Designing a minibinder for a Campylobacter rectus beta-lactamase

The target is a beta-lactamase from Campylobacter rectus, and the sequence used here may be one domain of it. The site is mostly helical, running from the start of the chain across neighboring helices and loops, with a mix of nonpolar, polar and charged side chains.

Target sequence: MKKIIAVCATALNLLCAQINFEGAKAQGDAIVAYKEKQFKDAARLLKTSCDKNIASGCFNLAFLYEEGEGVARDDAKAAKLYDKACYLGSASACNNLSIQYRQGRGVKKDVKKANELAKKACDAGNLRAALLSARHTMAARASKKTTKKRPSFIKNHAIKTIPRAACCLASYTRMV

Starting 80-residue minibinder: SPEEIAREISRLLDEVARQVRVLRETRGSFGFSEEARDELWRVLQGLRRAFEEFVRENPDADPAEVERLRRLIEELERLL

The two are predicted to dock like this:
């Protein structure tokens, strides 16, 4: 009886991991398709990823619509997909949508909306910086390795986080 | 069976490893995003939980295989 319950718990954790991986796999497969110039396949896979509410899938599909790769170029569709990705927590998508509103590209120009989206991008970036710091602390304990500074991989994204925080402030100031 | 569960954990970790490699090779253009890394991190943490439960439930599991899976999880955590 206890072994049956324990096996069920392991199987449940494994099933949850598999379900969570399917969206990430669809995006990864799209990257491979894109590198092989199979742009229609990349767009189809990214649509699947976005429909499963994977923010990076929506973000990358919006990029394809901006470039007209595998789909007809459509800045209005790109804006809608950036909006969904922004809602799902993508700081990059919030920022790109802000730029579209500032320029009136695919949407009617709206500086107030652009400023709101820039703030949203900044807030999402701050949360992400905190999460990366937590992962770095966990990885450092697991590896037993220490550096004089954070690992360079984390530091490169922390540099983006620091310029992102400064960039958010600069962008917000310039937008006002 | 314990062997089947260990094989499935290993199979999914290999799939995650492949996706980590794809993400790292993108170089900040199409396909790279911090959000994609967070998605893989969440998957990897789910696999770590399944692995830890497997070890707890199977004290007689092959120590070499357990150590191999542990090292793979730790390596992927460092790469992400």
């Amino acid at each position: 009886m206890k072994k049956i319950i324990a096996v069920c718990a392991t199987a449940l954790n494994l099933l949850c991991a598999q379900i969570n991986f399917e969206g990430a796999k669809a995006q990864g497969d799209a990257i491979v398709a894109y590198k092989e110039k199979q742009f229609k396949d990349a767009a189809r896979l990214l649509k699947t990823s976005c429909d499963k509410n994977i923010a990076s899938g929506c973000f990358n599909l919006a990029f394809l619509y901006e470039e007209g790769e595998g789909v007809a170029r459509d800045d209005a569709k790109a804006a809608k997909l950036y909006d969904k990705a922004c809602y799902l927590g993508s700081a990059s998508a919030c920022n790109n949508l802000s730029i579209q509103y500032r320029q009136g590209r695919g949407v009617k120009k709206d500086v107030k909306k652009a400023n709101e989206l820039a703030k949203k991008a900044c807030d999402a970036g701050n949360l992400r910086a905190a999460l990366l710091s937590a992962r770095h602390t966990m990885a450092a304990r697991a590896s037993k390795k220490t550096t004089k500074k954070r690992p360079s991989f984390i530091k490169n994204h922390a540099i983006k986080t620091i310029p992102r925080a400064a960039c958010c402030l600069a962008s917000y100031t310039r937008m006002v | 069976s314990p062997e089947e569960i260990a094989r499935e954990i290993s199979r999914l970790l290999d799939e995650v490893a492949r996706q980590v490699r794809v993400l790292r090779e993108t170089r900040g253009s199409f396909g790279f995003s911090e959000e994609a890394r967070d998605e893989l991190w969440r998957v990897l943490q789910g696999l770590r939980r399944a692995f830890e439960e497997f070890v707890r439930e199977n004290p007689d599991a092959d120590p070499a295989e357990v150590e191999r899976l542990r090292r793979l999880i730790e390596e992927l955590e460092r790469l992400l």

Every structure described, and every gain, loss or lack of change, is a computational estimate rather than a measurement. Each round makes two substitutions in the working design, the best binder so far, so neither can be credited alone. Substituted residues are the binder's, and the partners they touch are the target's.

1. What follows from changing glutamate 35 to isoleucine and leucine 79 to methionine? Glu35 lies against target Ser90 and hydrogen-bonds to it, while Leu79 has no lasting contact. Predicted affinity falls, and the starting design stays. The variant cannot be placed reliably on the target, perhaps because isoleucine's side chain cannot form that hydrogen bond.

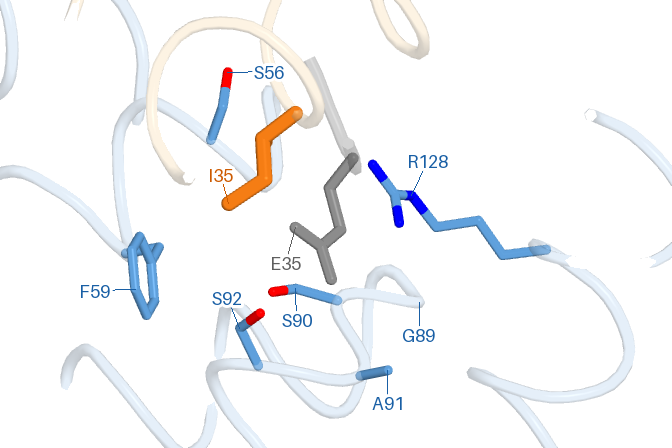
Glutamate 35 to isoleucine, with the old side chain gray, the new one orange, and target residues including Ser90, Ser92 and Arg128 blue. Here and below, any dashes link polar atoms that lie close in one sampled model; only those that persist from model to model count as bonds in the text.

2. How does the binder fare with valine 22 to serine and glutamate 34 to lysine? Val22 touches target Ile31, and Glu34 forms a salt bridge with Arg128. The pair is disfavored by the calculation and dropped. No dependable bound arrangement emerges. Lysine may repel Arg128, and serine offers Ile31 less nonpolar surface.

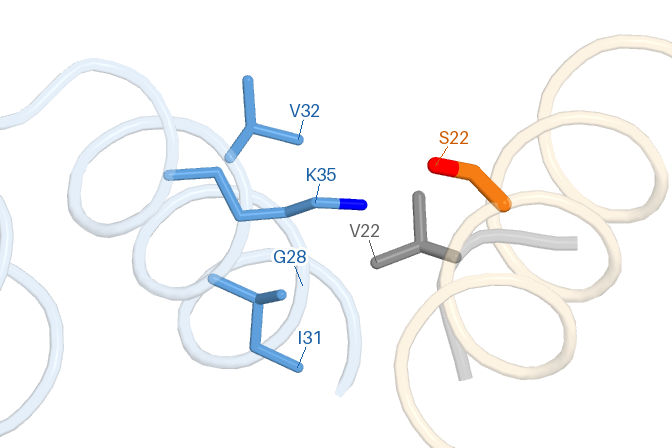
Valine 22 to serine, overlaid on the earlier design's pose, near target Gly28, Ile31 and Val32.

3. What about glutamate 8 to arginine with glutamate 53 to alanine? Glu8 rests on target Leu14, and Glu53 on Thr10. Predicted affinity rises sharply, and this becomes the working design. Both contacts persist, and Arg8 adds a hydrogen bond to Gln18. Elsewhere, binder Leu12 gains Ala17, and Glu35 forms a salt bridge with Arg128. Arginine's reach and alanine's small size may let the helices settle more closely.

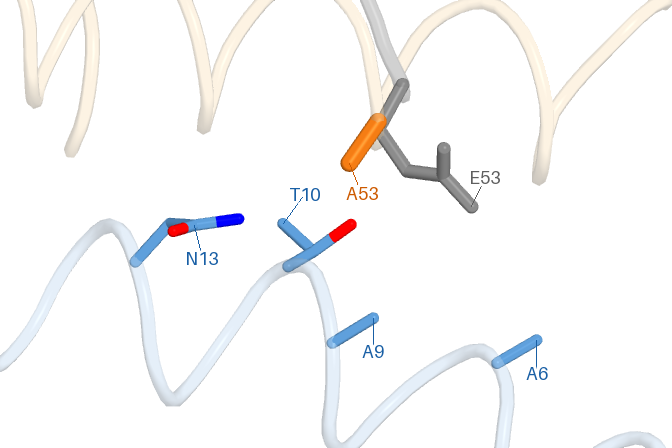
Glutamate 53 to alanine, beside target Ala9, Thr10 and Asn13.

4. What comes of phenylalanine 32 to glycine and glutamate 39 to aspartate? In the working design, loop residue Phe32 contacts target Ile31 and Asn60. Glu39 touches Ile54 and hydrogen-bonds to Ser56 and the backbone of Ala55 and Ser56. Predicted binding is stronger, and both substitutions are kept. Gly32 only grazes the target, Asp39 retains the Ile54 and Ser56 interactions, and binder Arg8 loses its bond to Gln18. These thinner contacts do not explain the gain, though glycine might relieve strain in the loop.

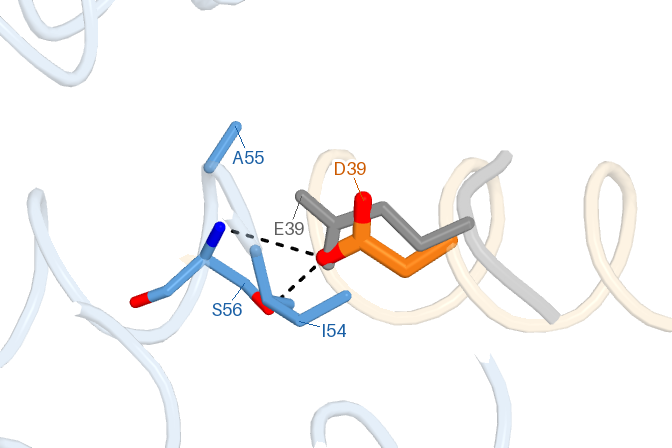
Glutamate 39 to aspartate, with target Ile54, Ala55 and Ser56.

5. Where do glycine 32 to valine and alanine 50 to histidine lead? Gly32 brushes target Ser56, Phe59 and Asn60, while Ala50 sits against Asn13 and Leu14. The variant is predicted to bind far worse and is discarded. Its position on the target is uncertain. Valine may restrict the loop, or histidine may crowd the target helix.

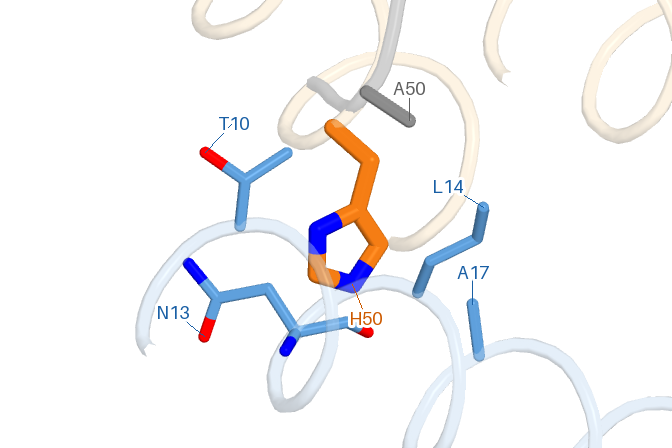
Alanine 50 to histidine, near target Asn13, Leu14 and Ala17.

6. What is the effect of leucine 12 to valine and glycine 31 to serine? Leu12 meets target Ala17, Gln18 and Phe21, and Gly31 skims Phe59 and Asn60. Predicted affinity falls steeply, so the working design stands. Val12 loses Ala17, while Ser31 makes only faint contacts, now including Phe63. Although some contacts form elsewhere, valine is probably too short here, and the loop may need glycine's flexibility.

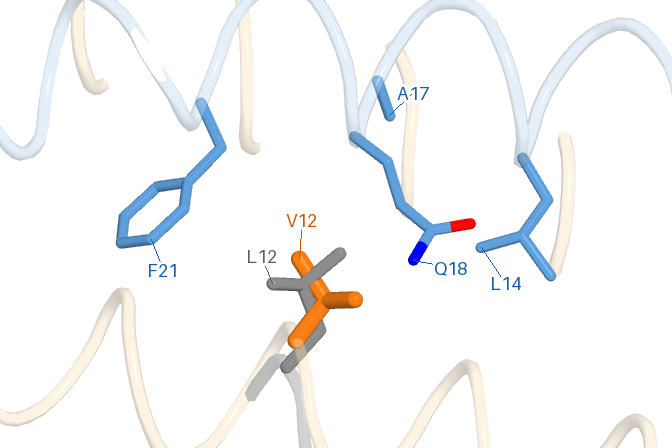
Leucine 12 to valine, facing target Ala17, Gln18 and Phe21.

7. How do valine 16 to methionine and glutamate 34 to aspartate play out? Val16 leans on target Phe21, and Glu34 now rests against Arg128. Predicted binding is about the same, and neither substitution is adopted. Each new residue keeps the old partner, plausibly because one position remains nonpolar and the other acidic.

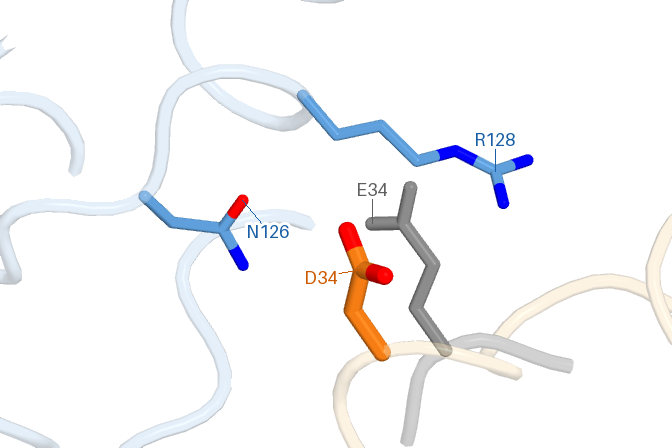
Glutamate 34 to aspartate, beside target Asn126 and Arg128.

8. What happens with leucine 12 to glycine and alanine 36 to valine? Leu12 spans target Ala17, Gln18 and Phe21, whereas Ala36 scarcely reaches Gln27 and Ser56. The calculation strongly disfavors the pair, which is set aside. Val36 settles against Gln27 and Ile31, but Gly12 hardly meets Phe21. The binder shifts, and its Val16 and Gln19 lose that ring too. Leucine may help hold the whole first helix in place.

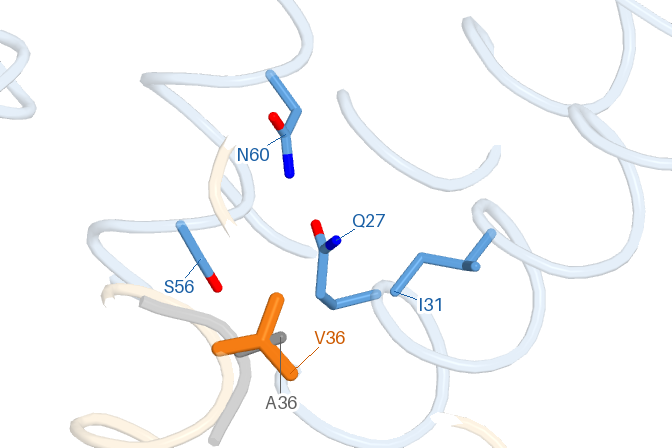
Alanine 36 to valine, among target Gln27, Ile31, Ser56 and Asn60.

9. What do serine 29 to valine and phenylalanine 30 to methionine do in the loop? Ser29 just brushes target Lys35, and Phe30 contacts Ile31, Tyr34 and Asn60. This variant is predicted to bind better and becomes the working design. Val29 nestles against Ile31, Tyr34 and Lys35, while Met30 keeps phenylalanine's partners and adds Phe63 and Leu64. Valine's methyl groups and methionine's flexible chain likely cover this largely nonpolar patch more fully.

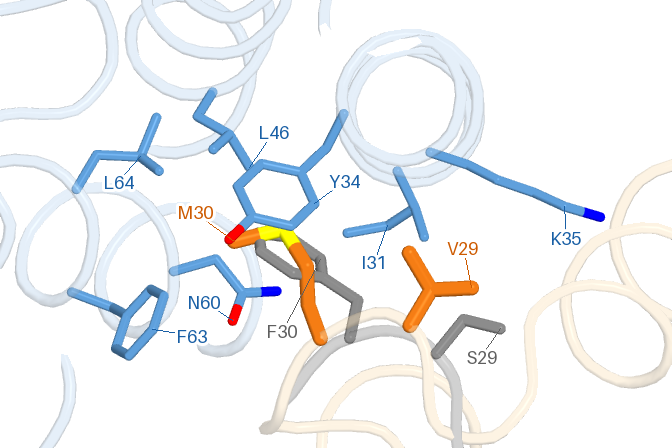
Serine 29 to valine and phenylalanine 30 to methionine, with target Ile31, Tyr34, Lys35, Phe63 and Leu64.

10. How does a round of leucine 12 to histidine and leucine 80 to alanine turn out? Leu12 now touches target Gln18 and Phe21, and the backbone of Leu80 hydrogen-bonds to Arg135. Predicted binding is much weaker, and neither is kept. His12 hydrogen-bonds to Gln18 but leaves Phe21, Ala80 makes no stable contact, and binder Met30 loses Phe63. A polar bond seems a poor replacement for leucine's packing.

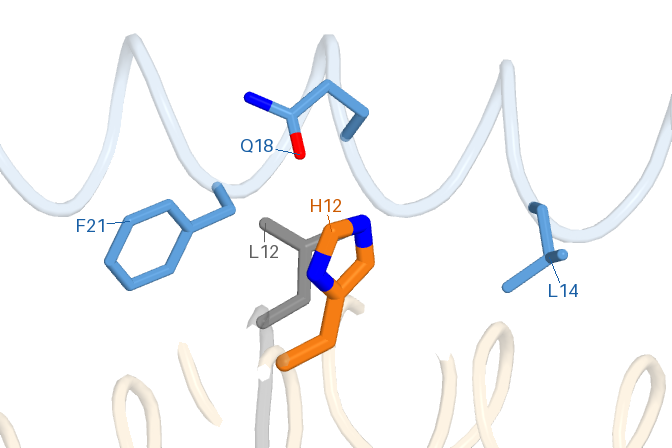
Leucine 12 to histidine, near target Leu14, Gln18 and Phe21.

11. What results from valine 29 to tyrosine and methionine 30 to histidine? Both old residues touch target Ile31 and Tyr34, with Val29 also meeting Lys35, and Met30 reaching Asn60, Phe63 and Leu64. Predicted affinity falls, leaving the working design unchanged. Tyr29 keeps only Lys35 and His30 only Ile31, and binder Gly31 loses a backbone hydrogen bond to Asn60. These stiffer, more polar side chains probably fit the patch less closely.

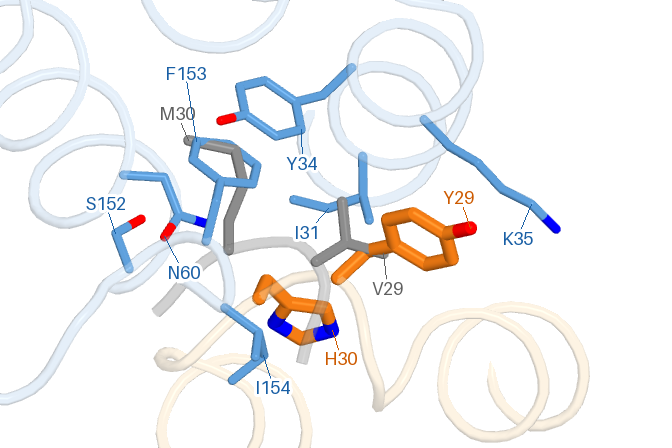
Valine 29 to tyrosine and methionine 30 to histidine, beside target Ile31, Tyr34, Lys35 and Asn60.

12. What if the substitutions are methionine 30 to serine and aspartate 39 to lysine? Met30 fills the patch around target Tyr34 and Phe63, while Asp39 touches Ile54 and hydrogen-bonds to Ser56. The pair is heavily disfavored by the calculation and rejected. No trustworthy placement is found. Serine is likely too small for the patch, and lysine's side chain cannot accept hydrogen bonds as aspartate's does.

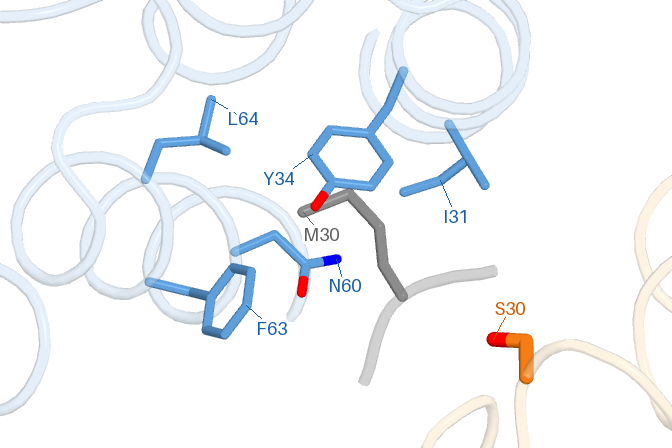
Methionine 30 to serine, overlaid on the earlier design's pose, among target Ile31, Tyr34, Phe63 and Leu64.

13. How do methionine 30 to arginine and arginine 37 to lysine fare? Met30 contacts target Ile31, Tyr34, Asn60, Phe63 and Leu64, and Arg37 lies near the similarly charged Arg128. The variant is predicted to bind much worse and is dropped. Arg30 retains only Phe63, Lys37 has no settled partner, and binder Asp39 loses its bond to the Ser56 backbone. Putting a charge in the nonpolar patch probably outweighs any relief from repulsion.

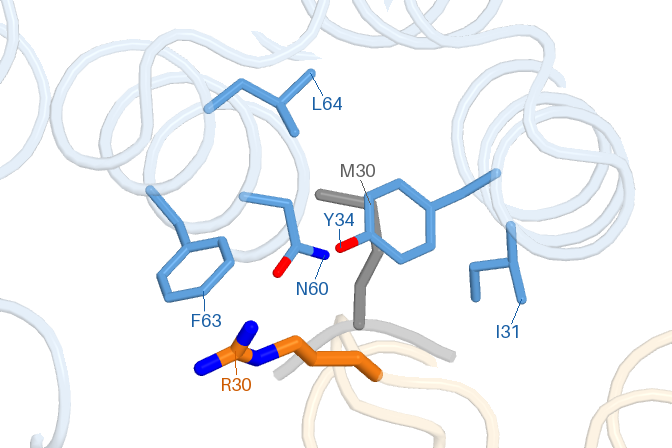
Methionine 30 to arginine, with target Ile31, Tyr34, Asn60, Phe63 and Leu64.

14. What follows from arginine 49 to tryptophan and alanine 50 to serine? Arg49 grazes target Asn13, and Ala50 rests on Asn13 and Leu14. Predicted binding is weaker, so the working design stays. Trp49 covers Ala9, Thr10 and Asn13, and Ser50 trades its packing for a hydrogen bond to Asn13. Elsewhere, binder Val29 loses Tyr34, Phe54 loses a backbone bond to Thr10, and Arg37 approaches Arg135. These costs may exceed the value of the new contacts.

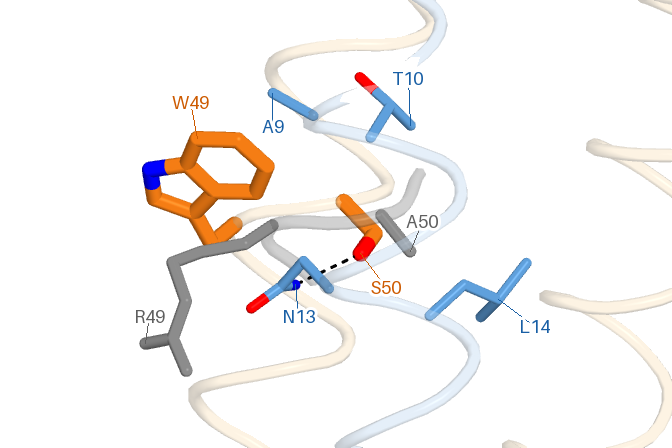
Arginine 49 to tryptophan and alanine 50 to serine, along target Ala9, Thr10, Asn13 and Leu14.

15. What comes of valine 29 to aspartate and valine 43 to methionine? Val29 touches target Ile31, Tyr34 and Lys35, and Val43 meets Asn20 and Phe21. Predicted affinity falls a long way, and the pair is discarded. Met43 keeps its partners, but the new aspartate only skims Tyr34 and Lys35. Binder Arg8 also leaves Leu14, and Val16 and Gln19 leave Phe21. A charged group likely suits valine's spot poorly, even with a lysine nearby, and methionine's bulk may displace the first helix.

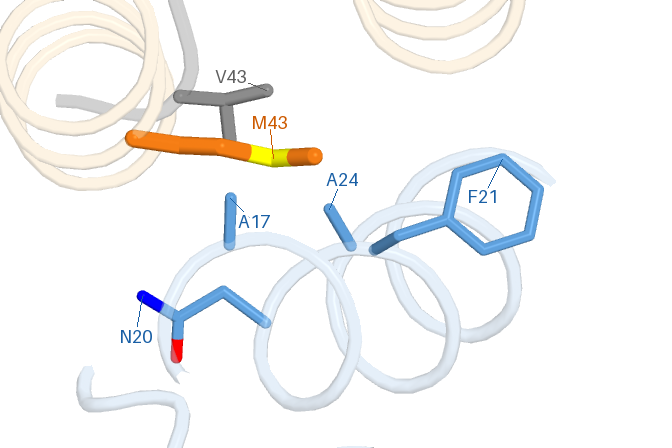
Valine 43 to methionine, near target Asn20, Phe21 and Ala24.

The best design overall comes from round 9 and is predicted to bind far better than the start. It carries Arg8 and Ala53 from round 3, Gly32 and Asp39 from round 4, and Val29 and Met30 from round 9.

Final sequence: SPEEIARRISRLLDEVARQVRVLRETRGVMGGSEEARDDLWRVLQGLRRAFEAFVRENPDADPAEVERLRRLIEELERLL

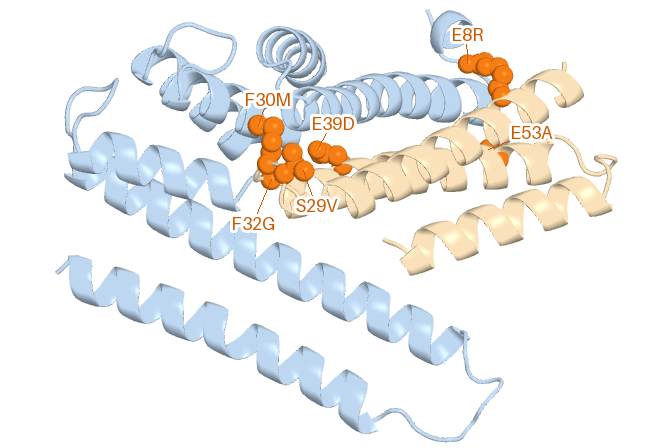
The whole final complex, with the target pale blue, the binder pale orange, and side chains that differ from the start as orange spheres.

Because substitutions come in pairs, preferences at single positions remain inferences. The predictions favor close packing on two largely nonpolar areas. Target Phe21 is surrounded by binder Leu12, Glu15, Val16, Gln19 and Val43, with leucine preferred at 12 and methionine tolerated at 16. The patch formed by target Ile31, Tyr34, Phe63 and Leu64 suits valine at binder position 29 and methionine at 30, followed by glycines at 31 and 32.

Beside these areas, the favored designs use acidic side chains: binder Asp39 at target Ser56, Glu35 at Ser90 and Ser92, and Glu34 and Asp38 at Arg128. Along the target's first helix they place Arg8 and small alanines at 50 and 53. The predictions argue against shorter or polar residues at binder position 12, polar or charged ones at 29 and 30, larger or polar ones at 50, and giving up the acids at 34, 35 and 39.